Side-chain swaps in a nanobody directed at a Roseateles DUF2917 protein

The target is a DUF2917 domain-containing protein from Roseateles: MDSTITRTEITALPGSQRQQLELPASAASQLLKLRPGQRLLVQVSQGCLWLTRDGHLDDIFLPRGAQLQLQQAGNYRLGAFGPADAAVITSAL

The starting nanobody, numbered sequentially like the target, is: QVQLQESGGGLVQAGGSLRLSCAASGSSVSRYMTTWYRQAPGKQREWVATMLRSGTTLYASSVEGRFTLSRDNAKNTVYLQMNSLKPEDTAVYYCNLLSFSSDYWGQGTQVTVSS

Here is the predicted structure of the unmutated complex.
Amino acid sequence: MDSTITRTEITALPGSQRQQLELPASAASQLLKLRPGQRLLVQVSQGCLWLTRDGHLDDIFLPRGAQLQLQQAGNYRLGAFGPADAAVITSAL
Amino acid sequence: QVQLQESGGGLVQAGGSLRLSCAASGSSVSRYMTTWYRQAPGKQREWVATMLRSGTTLYASSVEGRFTLSRDNAKNTVYLQMNSLKPEDTAVYYCNLLSFSSDYWGQGTQVTVSS
């Protein structure tokens, strides 16, 4: 939900407008690069998303059902927060 | 072990207000990300609002501007102030406390909004 967190876009996944990304609680974070001009909607379908942007100190945590629009270029690391696996759906905007 | 108790639900007319409480014992509520979810009969559970450990609040678009989270550390309680209630807000409301290692749920409190 909260559109005030919409700060960044995740590049992803070439050739796909919508993709699901699994984020196991036991795994290292996954790297996602967002290029200038790209915008991505990230929707949390399972668990809680822990998202960071390289070079920035603020971590973003999104519970299941929340979403975030990513609009700023950069390198992002996505992982699960808490004991359960997380999953997100990414959509090109 | 953390125990949660939701309270403050009830029957209210449309346009009215209720304040829900999520009271914790066994650990400080400020150590957790606190989330309210709701579930109406026959529907999937829906995210409502979240308070991060920093105190930052997030709201679903359907409730933004009408609902407000707050925290009282002395009472070890997170509150959801619900204003301008609508019949579509009718649901059982659940409180969830999440940390890096733990995930606790309350039993729910019923909110019923009549037209």

All structures and binding effects described here are computed estimates that await experimental confirmation.

The first mutant swaps the binder's Asp103 to Arg in CDR3, where the aspartate rests against target Pro83. When this swap enters the starting design, predicted binding declines sharply. No reliable pose emerges, perhaps because a long, positive side chain fits poorly beside this target loop. The starting design remains the best design so far, and each mutant builds on whichever design holds that place.

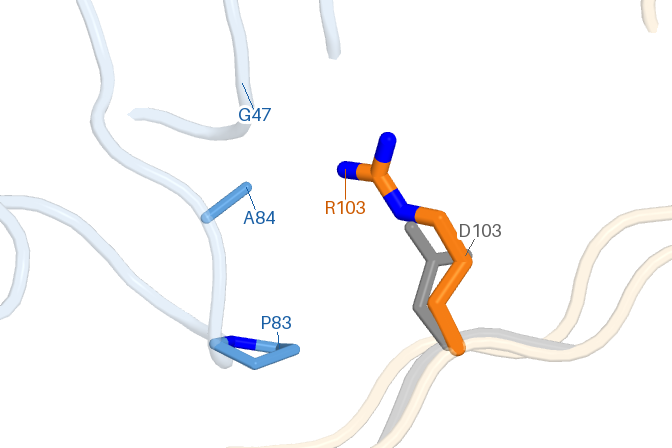
Asp103 to Arg, overlaid on the earlier pose near target Gly47, Pro83 and Ala84, with the old side chain gray, the new one orange and the target blue. Each close-up shows one of several predicted models, with close polar atoms joined by dashes; the description keeps to bonds found in a majority of the models.

In the binder's CDR2, Thr50 lies against target Pro63 and is swapped to Val. The computed result is essentially unchanged binding. Valine only grazes Pro63, while binder Met33 gains target Phe61 and binder Leu98 gains target Gly82. The two side chains share a shape, so the hydroxyl appears dispensable. The swap is not kept.

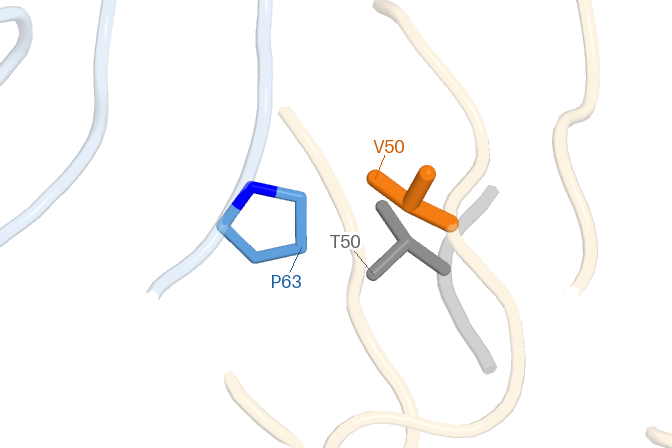
Thr50 to Val beside target Pro63.

The next mutant combines Leu58 to Glu in CDR2 with Ser99 to Leu in CDR3. The leucine brushes target Phe61 and Leu62, and the serine brushes the target's Phe81–Pro83 loop. With both installed, the nanobody is predicted to be a far inferior binder. It cannot be placed with confidence, and either a charge beside hydrophobic residues or added bulk at the loop could be responsible.

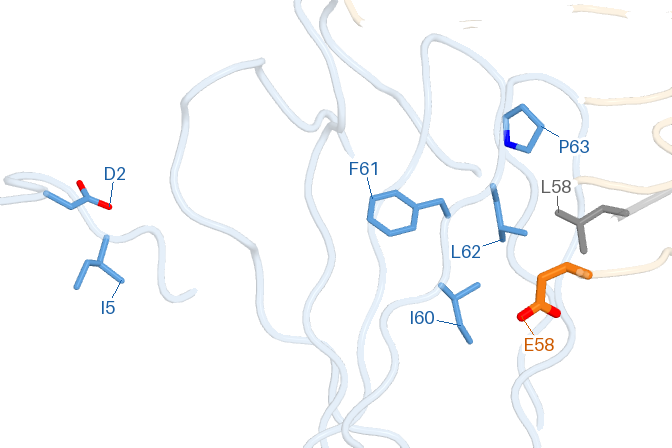
Leu58 to Glu near target Phe61, Leu62 and Pro63.

Thr50 to Val is then paired with Leu58 to Gly, altering the binder's contact with target Pro63 and its light touch on Phe61 and Leu62. Predicted affinity stands far below that of the best design so far, and the pose is uncertain. Since Val50 alone is tolerated, suspicion falls on the glycine, which removes a side chain and may loosen the binder's strand.

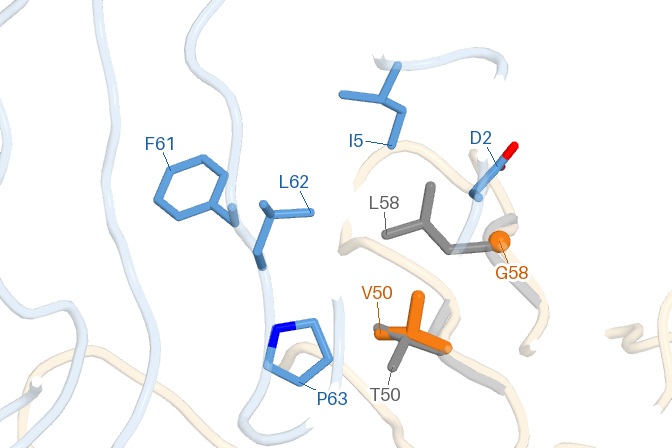
Thr50 to Val and Leu58 to Gly, overlaid on the earlier pose near target Phe61, Leu62 and Pro63.

The binder's CDR2 is next altered by Leu52 to Ile and Tyr59 to Trp. Leu52 just reaches target Phe61, while Tyr59 makes no lasting contact. The modelled grip stays about as it was. Ile52 sits more fully against Phe61, evidently to little effect, and Trp59 likewise stays clear of the target. Neither swap is retained.

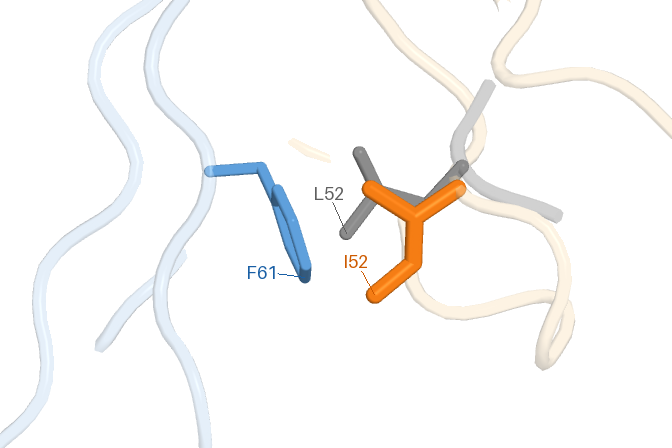
Leu52 to Ile beside target Phe61.

Binder Leu98, in CDR3, nestles against target Cys48 and Phe81. Swapping Leu98 to Pro leaves a much weaker predicted binder, with no dependable pose. Proline probably costs the leucine's hydrophobic reach, and may also distort the base of the loop.

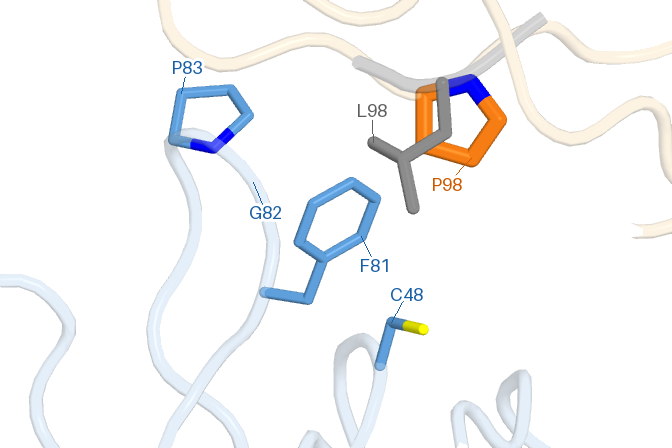
Leu98 to Pro, overlaid on the earlier pose near target Cys48 and Phe81.

Another mutant joins Leu58 to Ser, beside target Phe61 and Leu62, with Leu98 to Tyr, against target Cys48 and Phe81. When these swaps are introduced, predicted binding declines. The pose is unresolved. Serine offers little hydrophobic surface and tyrosine may be too large for its site, but their effects cannot be separated.

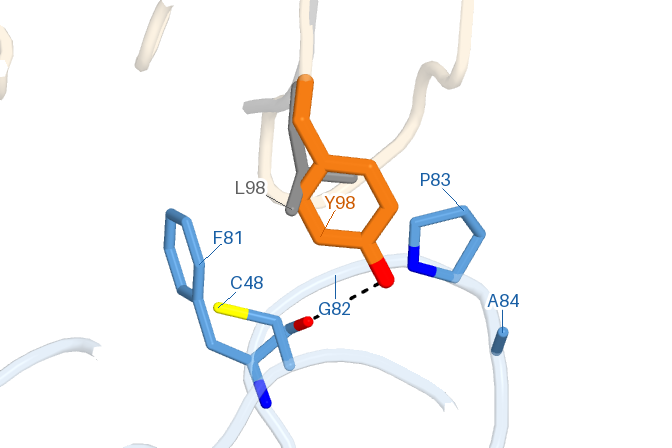
Leu98 to Tyr near target Cys48, Phe81 and Gly82.

Ser99 to Arg and Phe100 to Ile change two CDR3 residues that skim the target's Phe81–Pro83 loop. The computed verdict is much poorer binding. No credible pose is found; a bulky charge at 99, a β-branched residue at 100, or both may unsettle the binder's loop.

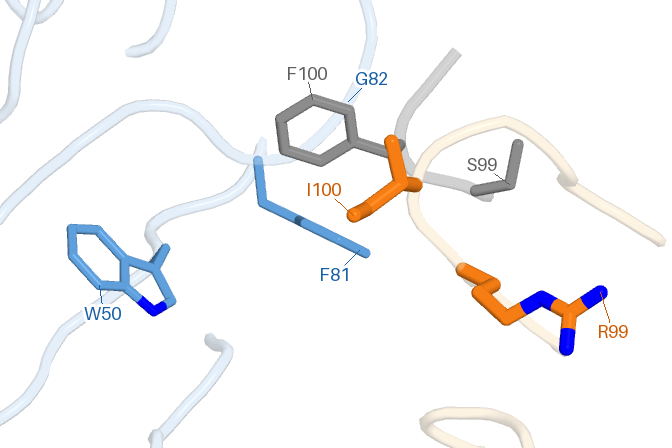
Ser99 to Arg and Phe100 to Ile near target Trp50, Phe81 and Gly82.

Binder Thr50, on target Pro63, is now swapped to Pro. With proline installed, the nanobody is expected to bind far less well. Its placement is unreliable. Unlike threonine and valine, proline lacks a backbone NH and suits strands poorly, so the damage may lie in the binder's own fold.

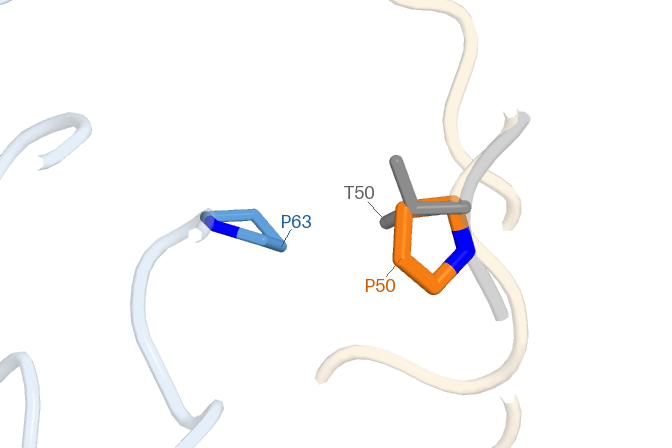
Thr50 to Pro, overlaid on the earlier pose beside target Pro63.

Met33 to Leu, in CDR1, comes together with Leu98 to Ala. Both original residues contact target Cys48 and Phe81, and the methionine also meets Pro63. Computed affinity falls far short of the best design so far, again without a trustworthy pose. Alanine would leave a gap at 98, a plausible cause, although this mutant does not isolate it.

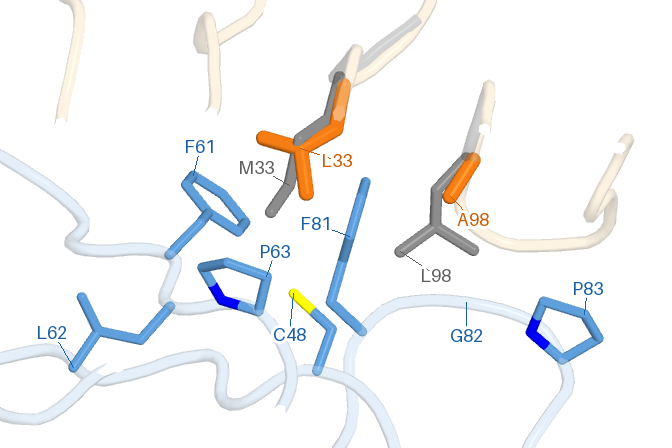
Met33 to Leu and Leu98 to Ala, overlaid on the earlier pose near target Cys48, Pro63 and Phe81.

The binder is then altered by Leu58 to Phe and Ser102 to Lys, at positions that lightly touch target Phe61 and Leu62, and target Pro83, respectively. Its predicted grip loosens. Phe58 settles against target Leu62 and Pro63, while Lys102 still only grazes Pro83. The closer packing does not explain the decline, and either swap could be responsible.

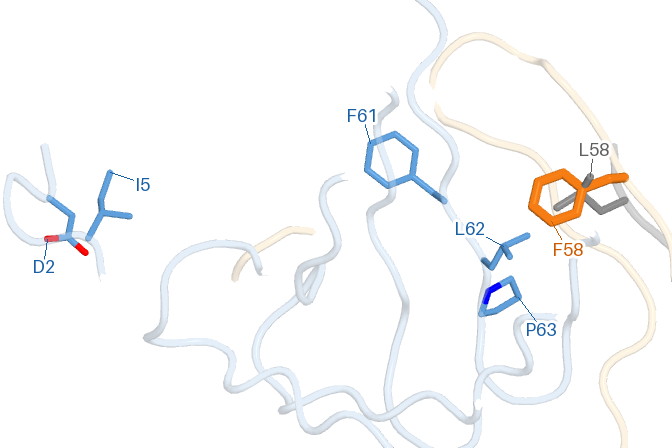
Leu58 to Phe near target Phe61, Leu62 and Pro63.

Thr50 to Ile and Leu58 to Ile modify the binder residues facing target Pro63 and its neighbors Phe61 and Leu62. The pair leaves a far weaker predicted binder, with no settled pose. Both new residues are hydrophobic, so shape is the likelier problem, whether extra bulk at 50 or altered branching at 58.

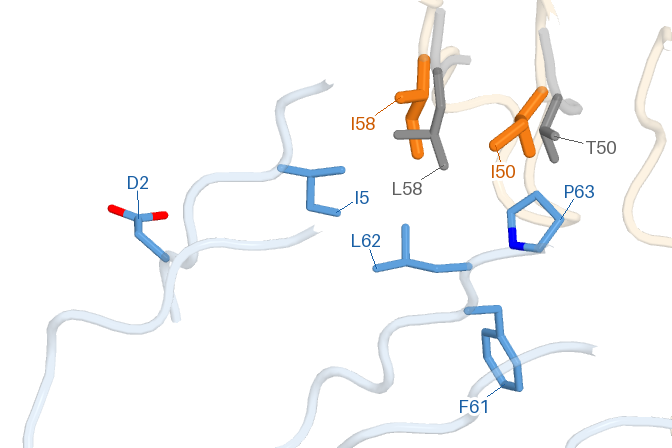
Thr50 to Ile and Leu58 to Ile near target Phe61, Leu62 and Pro63.

Binder Ser101, in marginal contact with target Pro83, is swapped to Glu. When this charge is introduced, predicted binding holds steady. Glutamate touches Pro83 just as lightly and probably points toward solvent. The starting design is still the best design so far.

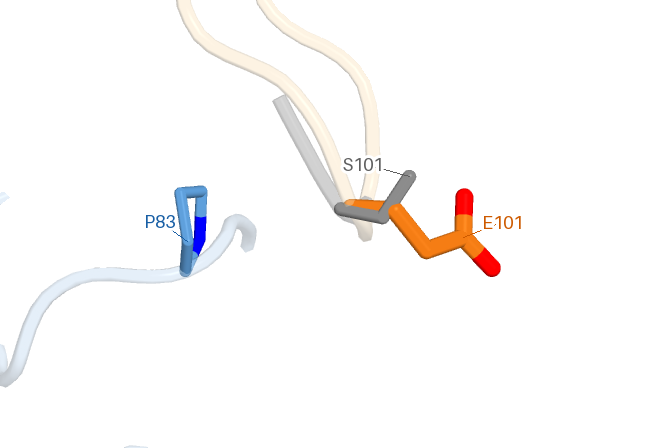
Ser101 to Glu beside target Pro83.

Leu52 to Met is combined with Phe100 to Trp. The binder's leucine grazes target Phe61, and its phenylalanine grazes the Phe81–Pro83 loop. The computed outcome is improved binding. Met52 lies against target Ile60 and Phe61, Trp100 meets target Trp50, Phe61 and Phe81, and binder Arg45 no longer sits near the like charge of target Arg64. Fuller coverage of the hydrophobic surface is a likely reason, though neither swap can be credited alone. This mutant becomes the best design so far.

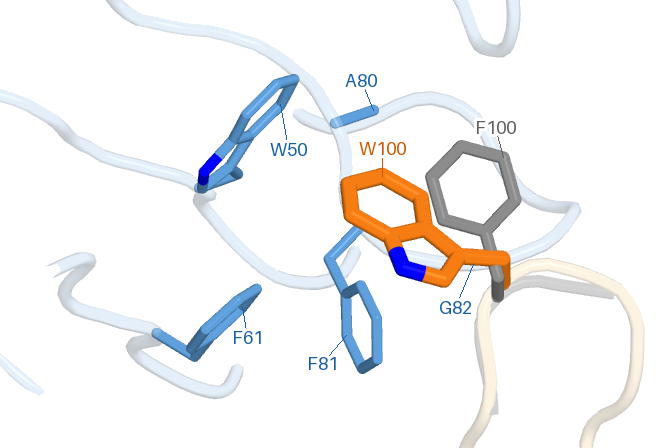
Phe100 to Trp among target Trp50, Phe61 and Phe81.

The binder's new Trp100, against target Trp50, Phe61 and Phe81, is swapped to Gln. With glutamine installed, the nanobody is predicted to be a roughly equivalent binder. Gln100 keeps only Phe81, binder Asp103 leaves target Pro83, and binder Tyr37 gains a hydrogen bond to the backbone of target Arg64. Either that bond compensates or the large ring matters less than its contacts suggest. Trp100 stays.

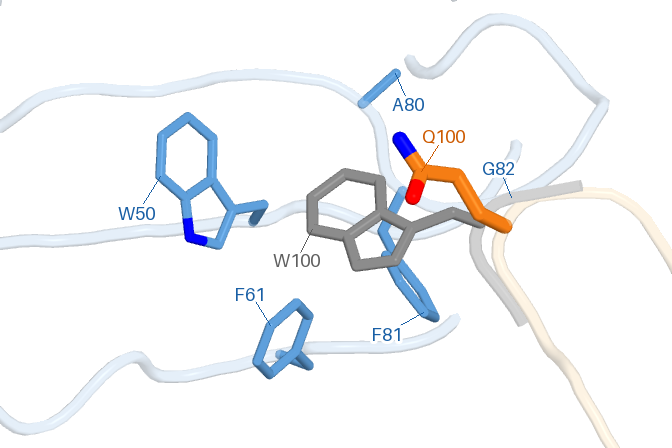
Trp100 to Gln near target Trp50, Phe61 and Phe81.

Ser99 to Met and Trp100 to Asn replace the binder's light contact with the Phe81–Pro83 loop and its packing on the three target aromatics. Predicted affinity stands far below that of the best design so far. Both new residues merely skim the loop, and binder Met33 loses target Phe81. Asparagine may be too short to cover Phe81 as glutamine does, or methionine too large at 99.

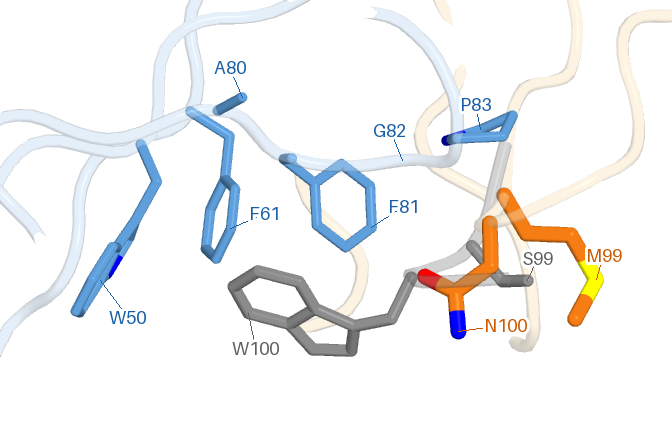
Ser99 to Met and Trp100 to Asn near target Trp50, Phe61 and Phe81.

The binder is next altered by Met33 to Leu alone, where the methionine now contacts target Cys48, Phe61, Pro63 and Phe81. Its modelled grip tightens. Leu33 keeps just the two phenylalanines, and the hydrogen bond from binder Tyr37 to the target Arg64 backbone appears. Binder Trp100 loses target Phe61, and binder Asp103 loses target Pro83. The less flexible leucine may fit the rings better, which would also implicate Ala98 in the earlier pairing. The swap is carried forward.

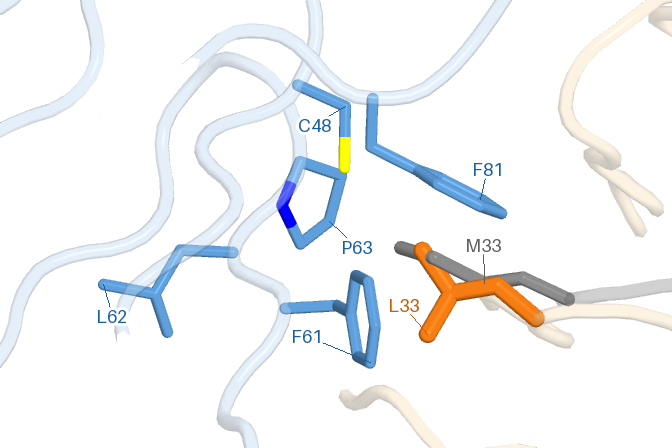
Met33 to Leu near target Cys48, Phe61, Pro63 and Phe81.

Binder Met52 spans target Ile60 and Phe61. Swapping Met52 to Ile leaves a weaker predicted binder. Isoleucine reaches only Phe61 and the binder's Tyr37 hydrogen bond disappears, although binder Leu98 and Asp103 pick up target Gly82 and Pro83, respectively. Methionine's length seems useful for reaching Ile60, and it is retained.

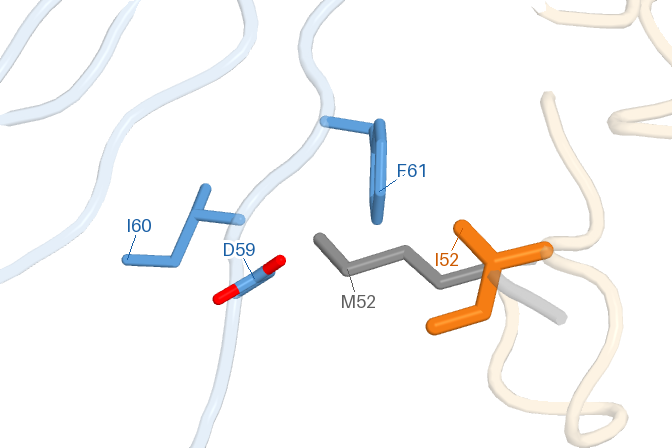
Met52 to Ile near target Asp59, Ile60 and Phe61.

Thr50 to Val is now joined by Arg53 to Gln in CDR2, where the threonine rests on target Pro63 and the arginine on target Phe81. When both enter the best design so far, predicted binding improves. Val50 stays on Pro63, Gln53 has no lasting target contact, and the binder's Tyr37 hydrogen bond is lost, so the contacts do not explain the gain. Val50 was neutral earlier, which hints at a role for Gln53, but the background has since changed. Both swaps are kept.

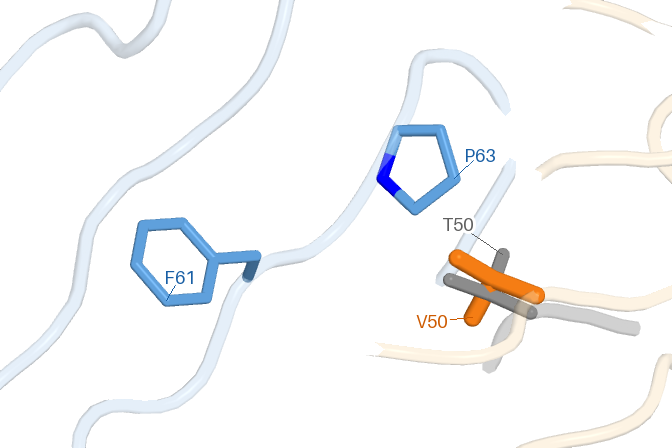
Thr50 to Val near target Phe61 and Pro63.

This mutant is the best design overall, with a confidently modelled interface and far better predicted binding than the start. It carries Leu33, Val50, Met52, Gln53 and Trp100: QVQLQESGGGLVQAGGSLRLSCAASGSSVSRYLTTWYRQAPGKQREWVAVMMQSGTTLYASSVEGRFTLSRDNAKNTVYLQMNSLKPEDTAVYYCNLLSWSSDYWGQGTQVTVSS

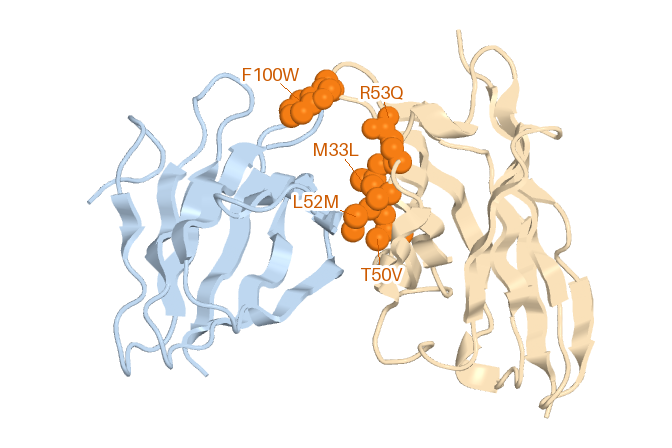
The final complex, with the target pale blue, the binder pale orange and the side chains that differ from the start as orange spheres.

The predictions favor a binder that covers the target's hydrophobic surface around Phe61, Pro63 and Phe81 with closely fitted side chains. Leucine at binder position 33 serves both phenylalanines, methionine at 52 reaches target Ile60 and Phe61, and leucine at 98 covers target Cys48, Phe81 and Gly82. Target Pro63 is met by binder Thr35, Trp47 and a small β-branched residue at 50, either valine or threonine. Position 100 does about equally well with tryptophan or glutamine, both of which reach target Phe81, while position 53 needs no direct contact.

The predictions disfavor proline at binder positions 50 and 98, arginine at 103, and isoleucine in place of Met52. They also favor leaving binder Leu58 and Ser99 alone: every mutant that changes either fares worse, although each also carries a second swap.